# Tuning an antibody Fv against a rodent cell morphogenesis protein

The starting design was an antibody Fv set against a largely helical surface of a rodent protein annotated as containing a cell morphogenesis protein N-terminal domain. Every structure and outcome described here was computed, and none was measured.

Target sequence: YPVEDFEASFQFMQECAQYFLEVKDKDIKHALAGLFVEILIPVAAAVKNEVNVPCLKNFVEMLYQNTFELSSRKKHSLALYPLITCLLCVSQKQFFLNNWHIFLQNCLSHLKVRDNYISVLIL

Starting design: VH: QVQLVQSGAEVKKPGASVKVSCKASGYKFTSYYMHWVRQAPGQGLEWIGEFRIPTEFINYNEKFKSKATMTVDTSTNTAYMELSSLRSEDTAVYYCASNKLLAGPGSMEYWGQGTLVTVSS VL: DIQMTQSPSSLSASVGDRVTITCSASSSVYYLYWYQQKPGKAPKLLIYDARYLQSGVPSRFSGSGSGTDYTFTISSLQPEDIATYYCQQGDFSSSTFGQGTKVEIK

Predicted starting complex, target first:
């Protein structure tokens, strides 16, 4: 697997993630979040032991944090949780352990505030 | 070519406010984080906070939450930091610093030249 | 709050010497960076994620470590390396610099 081909594909993925974070239209943003869920698992599996481990680590961790911040806004609060969950699942063990409880607490606090349970995000 | 150009030195009296600007060029402003860091004379570096421009999230060092207010103007690619209720211990060089969105949390890749703020009675 | 302690606070060495600076954290850190600040200048990022050289940084600079204990090394000190060096931890909630290590040529 040529390193140059991975780096070019990874750069395109970074540009798409940047667009995802910047786009204002929430329907487009939510569609891109879904696309990233479908892409990230195969990409993480393909590069798990590759030379560019630091760039994938940084991508996953930064995208997690920025997506988590977006989810704190009312218009996005539940629609981005599948992507956040996927990012945690593909993340390095230490990052997962540091963030898993914070994410779960945030998710549960949203359920309590609304008096209604939303079963889609509790998997 | 990435540049962060800061506003000029300021001399203020205790109790006044100051607003420091940081104009970015050579990169897409909305794709980067902007940090603010200060350095008192003869002292080390102290992180004030960051503006995560892509998500519009602002993260302040708890020590500076009541002192500093960070804003941005995306039409002019300029970041601002306002310091209120200045005291003599706020005398320092204030830096802006930026890093690429996906480069890693807390990294500060590009730095402005610094703005000296002097607070004297 | 995580405290970062550098050792030594200052050092004086000859051109060509190997220079080592340590950075100890009060608790385990995940992201660590090293900066060089020359007199009258803004800091410059040298090393990201504890051990990777920033683009354009000479190969005589290196970093290592994990958890709470990190090391920065200049393999052969040059006259232009007179500076103060800072470690920095960052996470998504806060960032903390070490107090700095002043490096001089004797």
């Amino acid at each position: 697997y040529p390193v140059e081909d991975f780096e070019a594909s990874f750069q395109f993925m970074q540009e798409c993630a940047q667009y995802f974070l910047e786009v204002k239209d929430k329907d487009i943003k939510h569609a891109l979040a879904g696309l990233f869920v479908e892409i990230l698992i195969p990409v993480a599996a393909a590069v798990k032991n590759e030379v560019n481990v630091p760039c994938l680590k940084n991508f996953v961790e930064m995208l997690y944090q920025n997506t988590f911040e977006l989810s704190s806004r009312k218009k996005h609060s539940l629609a981005l949780y599948p992507l956040i969950t996927c990012l945690l699942c593909v993340s390095q063990k230490q990052f997962f352990l540091n963030n898993w409880h914070i994410f779960l607490q945030n998710c549960l606090s949203h359920l309590k505030v609304r008096d209604n349970y939303i079963s889609v995000l509790i998997l | 070519q990435v540049q962060l150009v800061q506003s000029g030195a300021e001399v203020k009296k205790p109790g006044a406010s100051v607003k420091v600007s940081c104009k970015a060029s050579g990169y897409k402003f909305t794709s980067y984080y902007m940090h603010w860091v200060r350095q008192a004379p003869g002292q080390g570096l102290e992180w004030i906070g960051e503006f995560r421009i892509p998500t519009e999230f602002i993260n302040y060092n708890e020590k500076f939450k009541s002192k500093a207010t960070m804003t941005v103007d995306t039409s002019t690619n300029t970041a601002y930091m306002e310091l209120s209720s200045l005291r003599s211990e706020d005398t320092a060089v204030y830096y802006c610093a930026s890093n690429k969105l996906l480069a890693g949390p807390g990294s500060m890749e590009y730095w402005g030249q610094g703005t000296l703020v002097t607070v004297s009675s | 709050d995580i405290q970062m302690t550098q050792s030594p606070s200052s050092l004086s060495a000859s051109v060509g010497d190997r220079v080592t600076i340590t950075c100890s954290a009060s608790s385990s850190v995940y992201y660590l960076y090293w900066y060089q600040q020359k007199p009258g200048k803004a800091p410059k990022l040298l090393i990201y994620d504890a051990r990777y050289l920033q683009s354009g940084v000479p190969s005589r600079f290196s970093g290592s470590g994990s958890g709470t204990d990190y090391t920065f090394t200049i393999s052969s000190l040059q006259p232009e390396d007179i500076a103060t060096y800072y470690c920095q931890q960052g996470d998504f909630s806060s960032s903390t610099f070490g107090q700095g290590t002043k490096v001089e040529i004797k």

Heavy and light chain residues carry the prefixes H: and L: and are numbered sequentially along each chain. Residues without a prefix belong to the target.

In the starting model, CDR-H1 reached Q18 and E22, while H:Y33 lay against M62 and hydrogen bonded to N66. CDR-H2 gathered around E69, with a salt bridge from H:R52. In CDR-H3, H:L102 rested against Q14, F59 and M62. The light chain met K57, E61 and their surroundings, with L:Y30 and L:F92 both reaching F95.

Each variant was compared with the parent sequence, meaning the best design up to that point.

## CDR-H3 and the neighbouring loops

The variant H:L102->Y/L:Y30->W/L:F92->L was far inferior by the score. It could not be placed reliably on the target, so its new contacts were unknown. In the parent sequence, H:L102 had touched Q14, F59 and M62, L:Y30 had covered K57, E61, Q94 and F95, and L:F92 had met M62, Q65 and F95. Resizing all these side chains together may have spoiled the fit, but no single edit could be blamed.

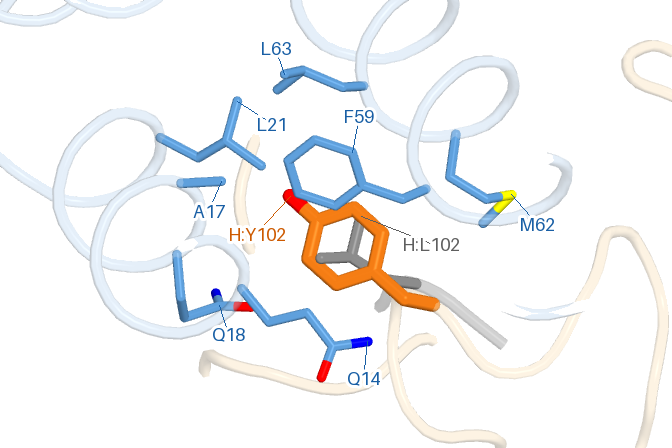
The H:L102->Y edit among Q14, F59, M62 and their neighbours, with the old side chain in gray, the new one in orange and target residues in blue. These views use one predicted model apiece and draw its polar contacts as dashes; some don't hold up in repeat predictions, and the text doesn't count them.

H:K100->Y was expected to help. The lysine had made no steady contact with the target, whereas the tyrosine lay against Q14 and Q18 and hydrogen bonded to Q18. A ring bearing a hydroxyl plausibly suits these glutamines, offering both a flat surface and a polar partner. This variant became the parent sequence.

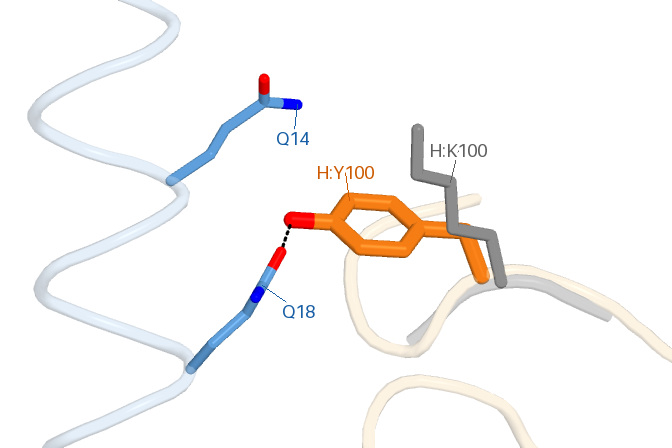
H:K100->Y beside Q14 and Q18.

H:F57->R left the score about level. Like the phenylalanine, the arginine leaned on E69, and it added hydrogen bonds to S72 and the E69 backbone. It also brought a positive charge close to R73, and H:L101 lost touch with L21. The gains and costs may have cancelled, and the edit was not kept.

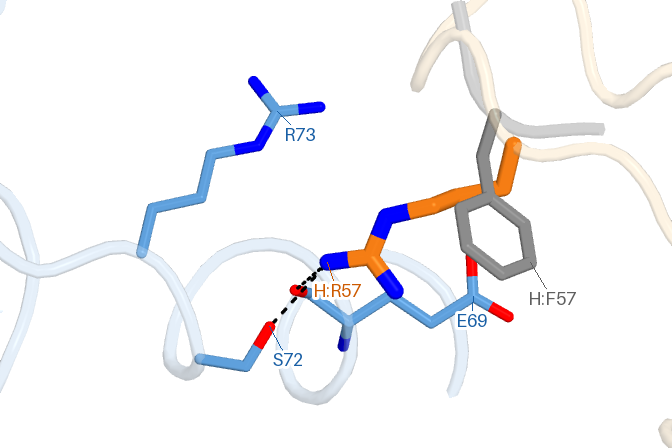
H:F57->R with E69, S72 and R73.

Combining H:F57->D/H:Y100->F/L:Y48->V was expected to hurt badly. The prediction settled on no dependable binding mode. Aspartate replaced a ring that had rested on the acidic E69, phenylalanine lacked the hydroxyl that H:Y100 could offer Q18, and valine shortened a framework residue that had only grazed P54. Charge repulsion and a lost hydrogen bond were both possible causes.

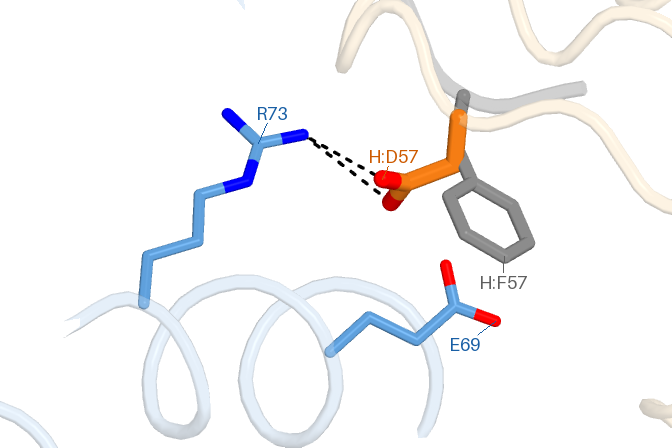
H:F57->D near E69 and R73.

With H:Y100->K/L:Y52->R, the design was inferior by the score. Restoring the lysine gave up the contacts with Q14 and Q18, while L:R52 lay against P54 as the tyrosine had. Since H:K100->Y had been favored alone, its reversal probably explained at least part of the decline.

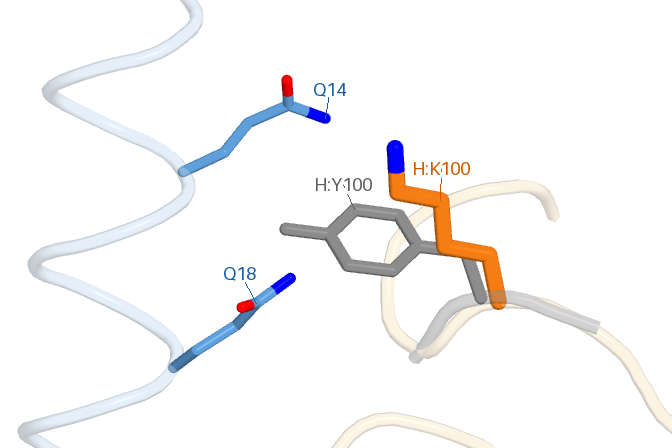
H:Y100->K next to Q14 and Q18.

## The Q18 and E61 patches and their surroundings

H:S31->N was expected neither to help nor to hurt. Serine had hydrogen bonded to both Q18 and E22, and asparagine retained only the contact and bond with Q18. Elsewhere, H:L101 slipped from L21 and H:L102 from M62. The contacts did not explain why these losses cost so little, and the parent sequence stayed as it was.

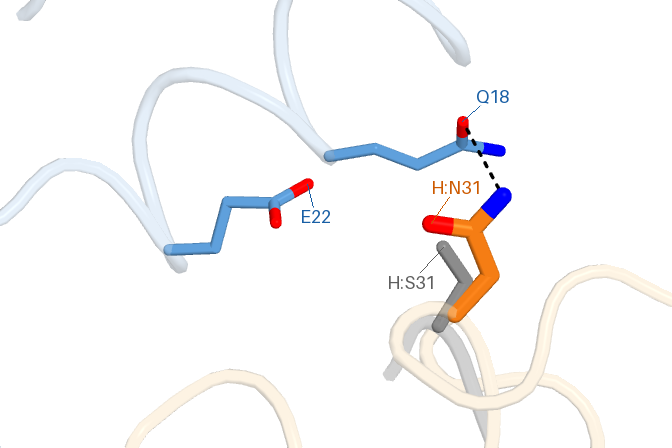
H:S31->N facing Q18 and E22.

L:Y30->E proved inferior by the score. The tyrosine had spread across K57, E61, Q94 and F95 and hydrogen bonded to E61. Glutamate touched only K57 and put a negative charge near E61. L:D49 also traded its salt bridge with K57 for a hydrogen bond to N58, while L:F92 gained contact with E61. Losing the broad ring surface probably mattered, and repulsion may have added to the cost.

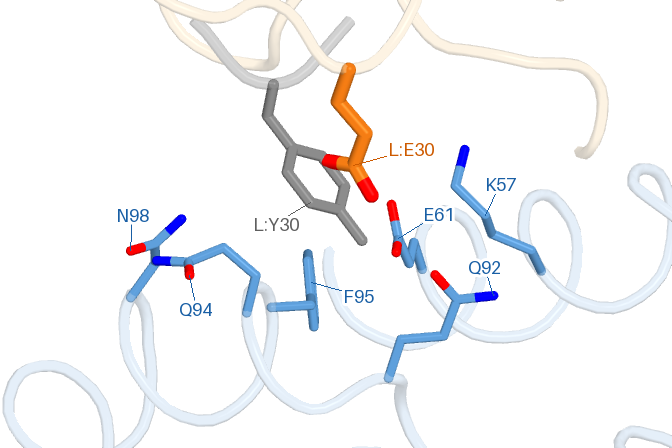
L:Y30->E in the patch that includes K57, E61, Q94 and F95.

The edits H:T55->D/H:L102->I/H:A103->F together were expected to hurt greatly. No trustworthy arrangement of the complex emerged. H:T55 had hydrogen bonded to E69 and touched L70, so aspartate there risked repulsion. Isoleucine moved the branch point of a leucine fitted against Q14, F59, M62 and L63, and phenylalanine added bulk where alanine had skimmed N58 and M62. Any of these could have been responsible.

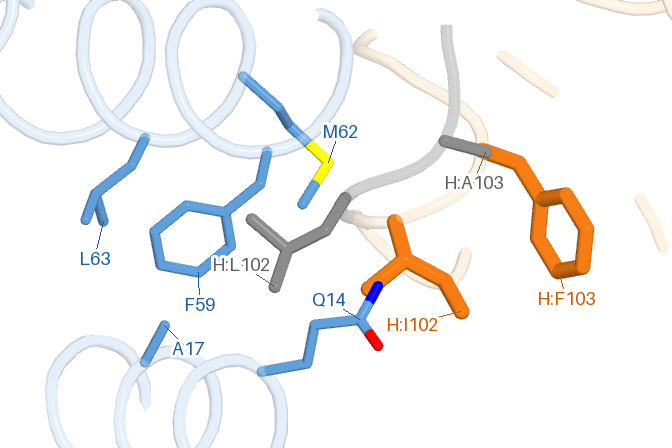
H:L102->I and H:A103->F near Q14, F59, M62 and L63.

H:P54->I/H:A103->K came out superior by the score. Proline had only brushed L21 and E22, but isoleucine settled against both and against Q18. H:K103, like the alanine, made only marginal contact with N58 and M62. The bond from H:S31 to E22 and the contact of H:L101 with L21 were lost. Fuller hydrophobic coverage around L21 was the likelier source of the gain, although neither edit was tested alone. Both entered the parent sequence.

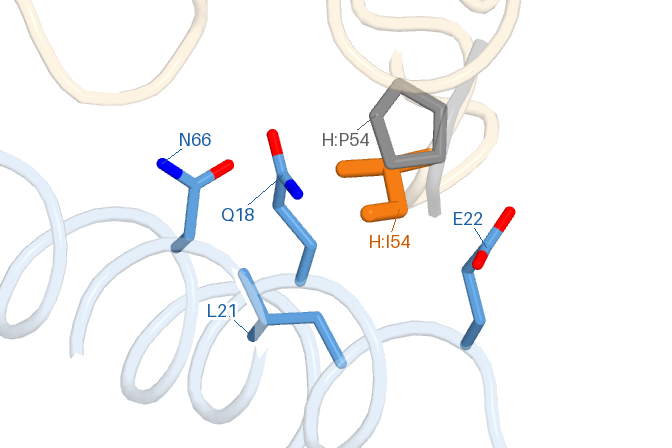
H:P54->I with Q18, L21, E22 and N66.

The variant H:S31->E/H:F57->H/L:Y30->Q was expected to hurt. H:E31 touched Q18 and E22, but lacked serine's bond to Q18 and set its charge beside E22. H:H57 kept E69 but lost the phenylalanine's contact with R73. L:Q30 replaced the tyrosine's broad coverage with a backbone hydrogen bond to K57. Although the edits could not be separated, the decline with a neutral residue here was consistent with L:Y30 mattering for its ring.

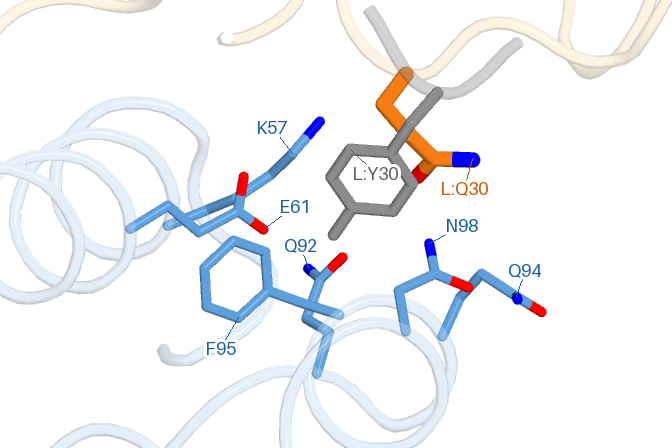
L:Y30->Q among K57, E61, Q94, F95 and nearby residues.

## The heavy chain from Q18 to R73

H:Y33->L/H:F57->H/H:G104->L was inferior by a wide margin in the score. H:L33 held neither the tyrosine's contact with M62 nor its hydrogen bond to N66, and H:H57 again kept E69 without R73. H:L104 found no steady partner where glycine had grazed N58 and M62. H:R52 picked up a bond to N66, but H:I54 and H:Y100 no longer lay against Q18. Losing H:Y33 may have been costly, as may replacing a flexible loop glycine.

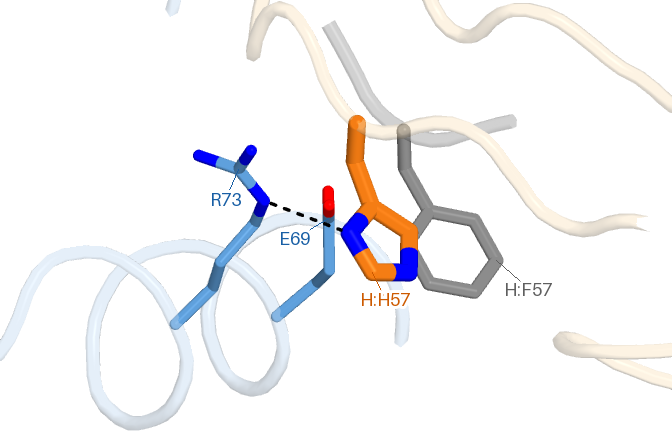
H:F57->H beside E69 and R73.

H:S31->D scored about the same as the parent sequence and was not adopted. Aspartate preserved serine's contact and hydrogen bond with Q18, though H:I54 lost touch with that residue. Together with the asparagine result, this suggested that the position accepts short polar side chains able to bond to Q18, even a negatively charged one.

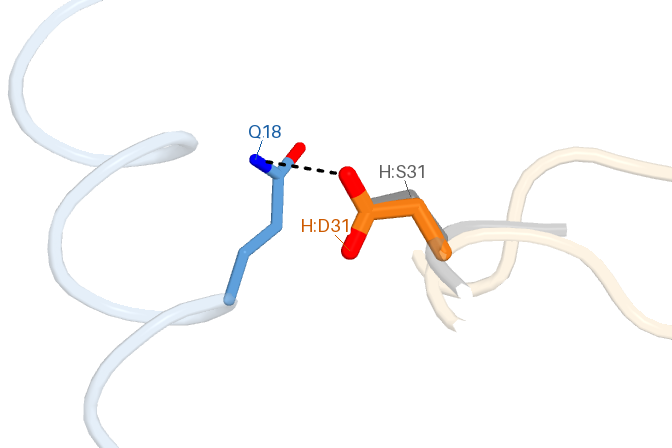
H:S31->D against Q18.

For H:E56->D, no real change was expected. The glutamate had formed a salt bridge with K24 in the starting model but had no steady contact in this parent sequence, and the shorter aspartate merely brushed R73. There was apparently little to gain or lose, and the glutamate stayed.

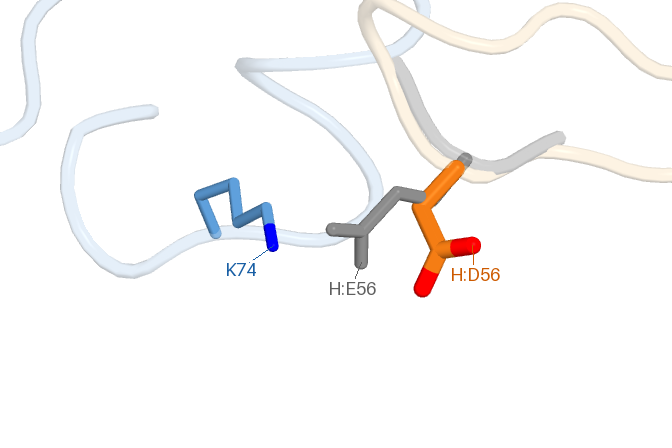
H:E56->D with K74.

## CDR-H3 and the M62 surface

H:S31->N/H:L101->I/H:M108->L was superior by the score. H:N31 kept serine's interactions with Q18. H:L101 had made a backbone hydrogen bond to N66, whereas H:I101 lay against Q18. H:L108, like the methionine, had no steady target contact, and H:F57 extended its reach to L70 and K74. Because H:S31->N alone had been neutral earlier, the gain may have come from the CDR-H3 edits, perhaps through the loop's shape. The whole set was carried forward.

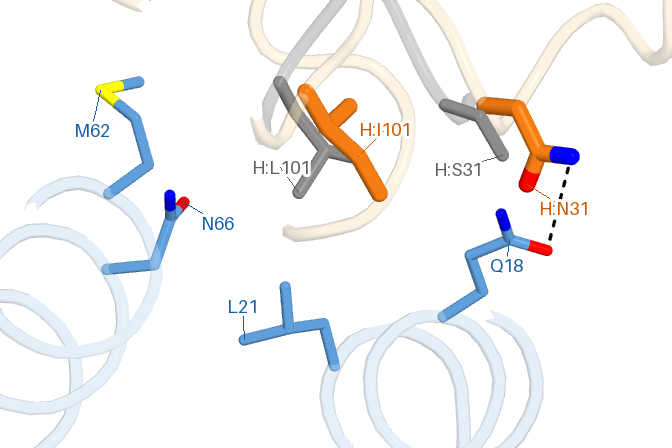
H:L101->I and H:S31->N with Q18, L21, M62 and N66.

H:I101->G/L:Y48->T was expected to hurt severely. Glycine gave up the isoleucine's contact with Q18 and only skimmed N58 and M62, while L:T48 lost the tyrosine's faint contacts with P54 and N58. CDR-H2 changed too: H:T55 gained contacts, but H:I54 left Q18, H:E56 lost its salt bridge with K24, and H:F57 left L70. Removing so much bulk may have loosened the support for the loops.

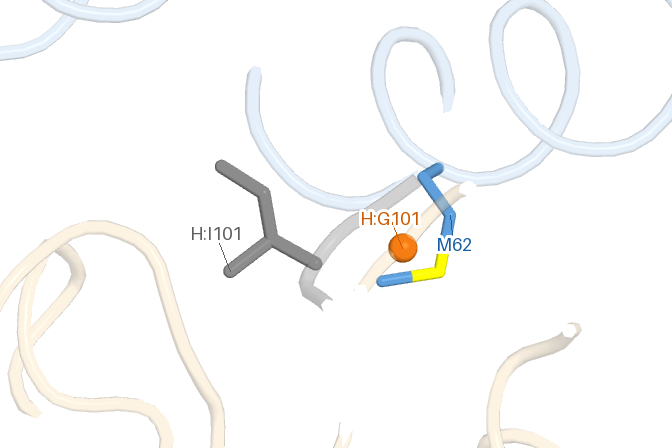
H:I101->G near M62, with the old binder laid onto the new pose.

The single edit H:L102->V was far inferior by the score. Leucine had nestled against Q14, F59, M62 and L63, while valine, one carbon shorter, only grazed Q14, N58, F59 and M62. H:I54 also lost Q18, and H:F57 lost L70 and R73, despite new contacts from H:T55 and L:Y31. This largely hydrophobic site appeared to need leucine's reach and shape, which also fitted the poor outcomes of the variants carrying tyrosine or isoleucine there.

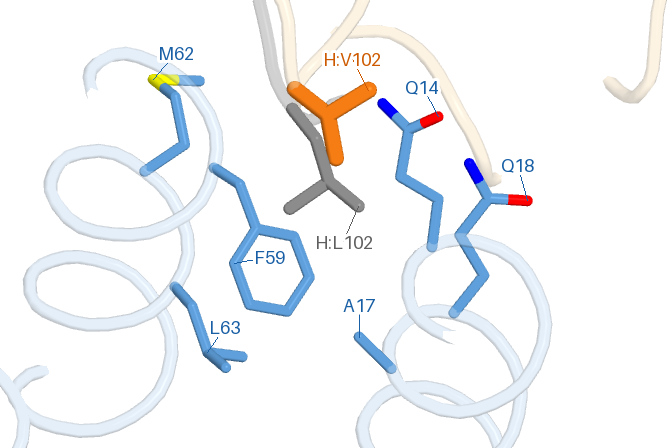
H:L102->V among Q14, F59, M62, L63 and their neighbours.

H:E56->D/H:I101->V/L:Y31->V was expected to hurt a great deal. H:D56 gave up the salt bridge with K24 and only brushed R73. H:V101 exchanged contact with Q18 for a backbone hydrogen bond to N66, and L:V31 lost the tyrosine's bond to E61. The bonds from H:T30 to E22 and from H:N31 to Q18 also disappeared. H:E56->D had been neutral earlier, but in a parent sequence lacking that salt bridge, so every edit remained a possible cause.

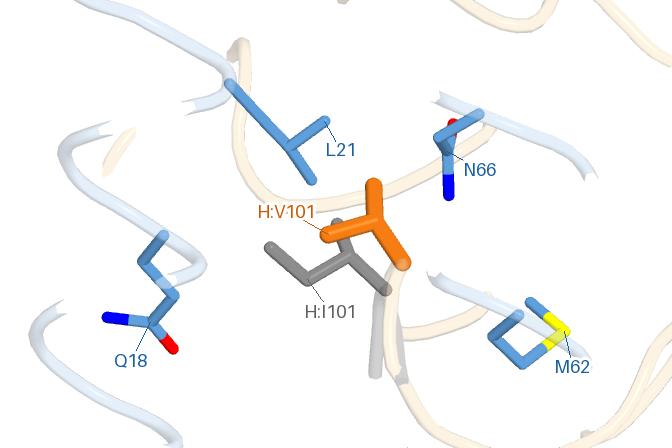
H:I101->V with Q18, L21, M62 and N66.

## What the target wants from a binder

The best design overall carried H:S31->N/H:P54->I/H:K100->Y/H:L101->I/H:A103->K/H:M108->L and an unchanged light chain. It was far superior to the start by the score, and its interface was predicted with confidence.

Final design: VH: QVQLVQSGAEVKKPGASVKVSCKASGYKFTNYYMHWVRQAPGQGLEWIGEFRIITEFINYNEKFKSKATMTVDTSTNTAYMELSSLRSEDTAVYYCASNYILKGPGSLEYWGQGTLVTVSS VL: DIQMTQSPSSLSASVGDRVTITCSASSSVYYLYWYQQKPGKAPKLLIYDARYLQSGVPSRFSGSGSGTDYTFTISSLQPEDIATYYCQQGDFSSSTFGQGTKVEIK

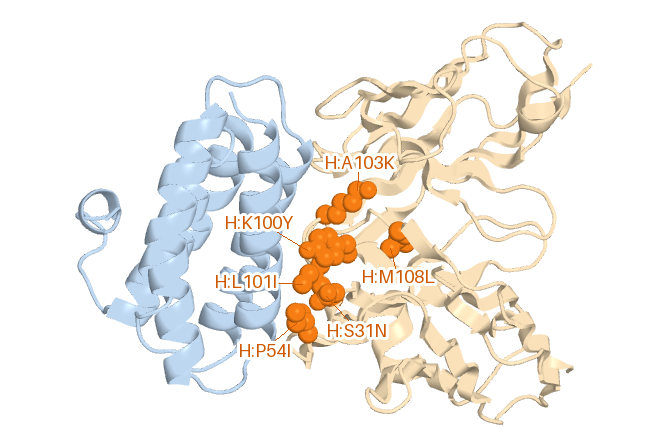
The whole final complex, with the target in pale blue, the binder in pale orange and the side chains that differ from the start as orange spheres.

The predictions favored leucine at H:102 against F59, M62 and L63, and tyrosine at L:30 spanning K57, E61, Q94 and F95. Around Q18 they favored tyrosine at H:100 and accepted serine, asparagine or aspartate at H:31. Isoleucines at H:54 and H:101 added hydrophobic coverage of that area, though each was supported only as part of a combination.

The final model also included hydrogen bonds from H:Y33 to N66 and from L:Y31 to E61, and aromatic contacts from H:F57 and L:F92. Complementary charges completed it, pairing H:K28 with E22, H:R52 with E69, H:E56 with K24 and L:D49 with K57.

The predictions argued most clearly against shortening H:L102 or replacing L:Y30 with a flexible polar side chain. They also suggested caution about shrinking H:I101, removing the other interface tyrosines, or pointing a long acidic side chain at E22 or E61.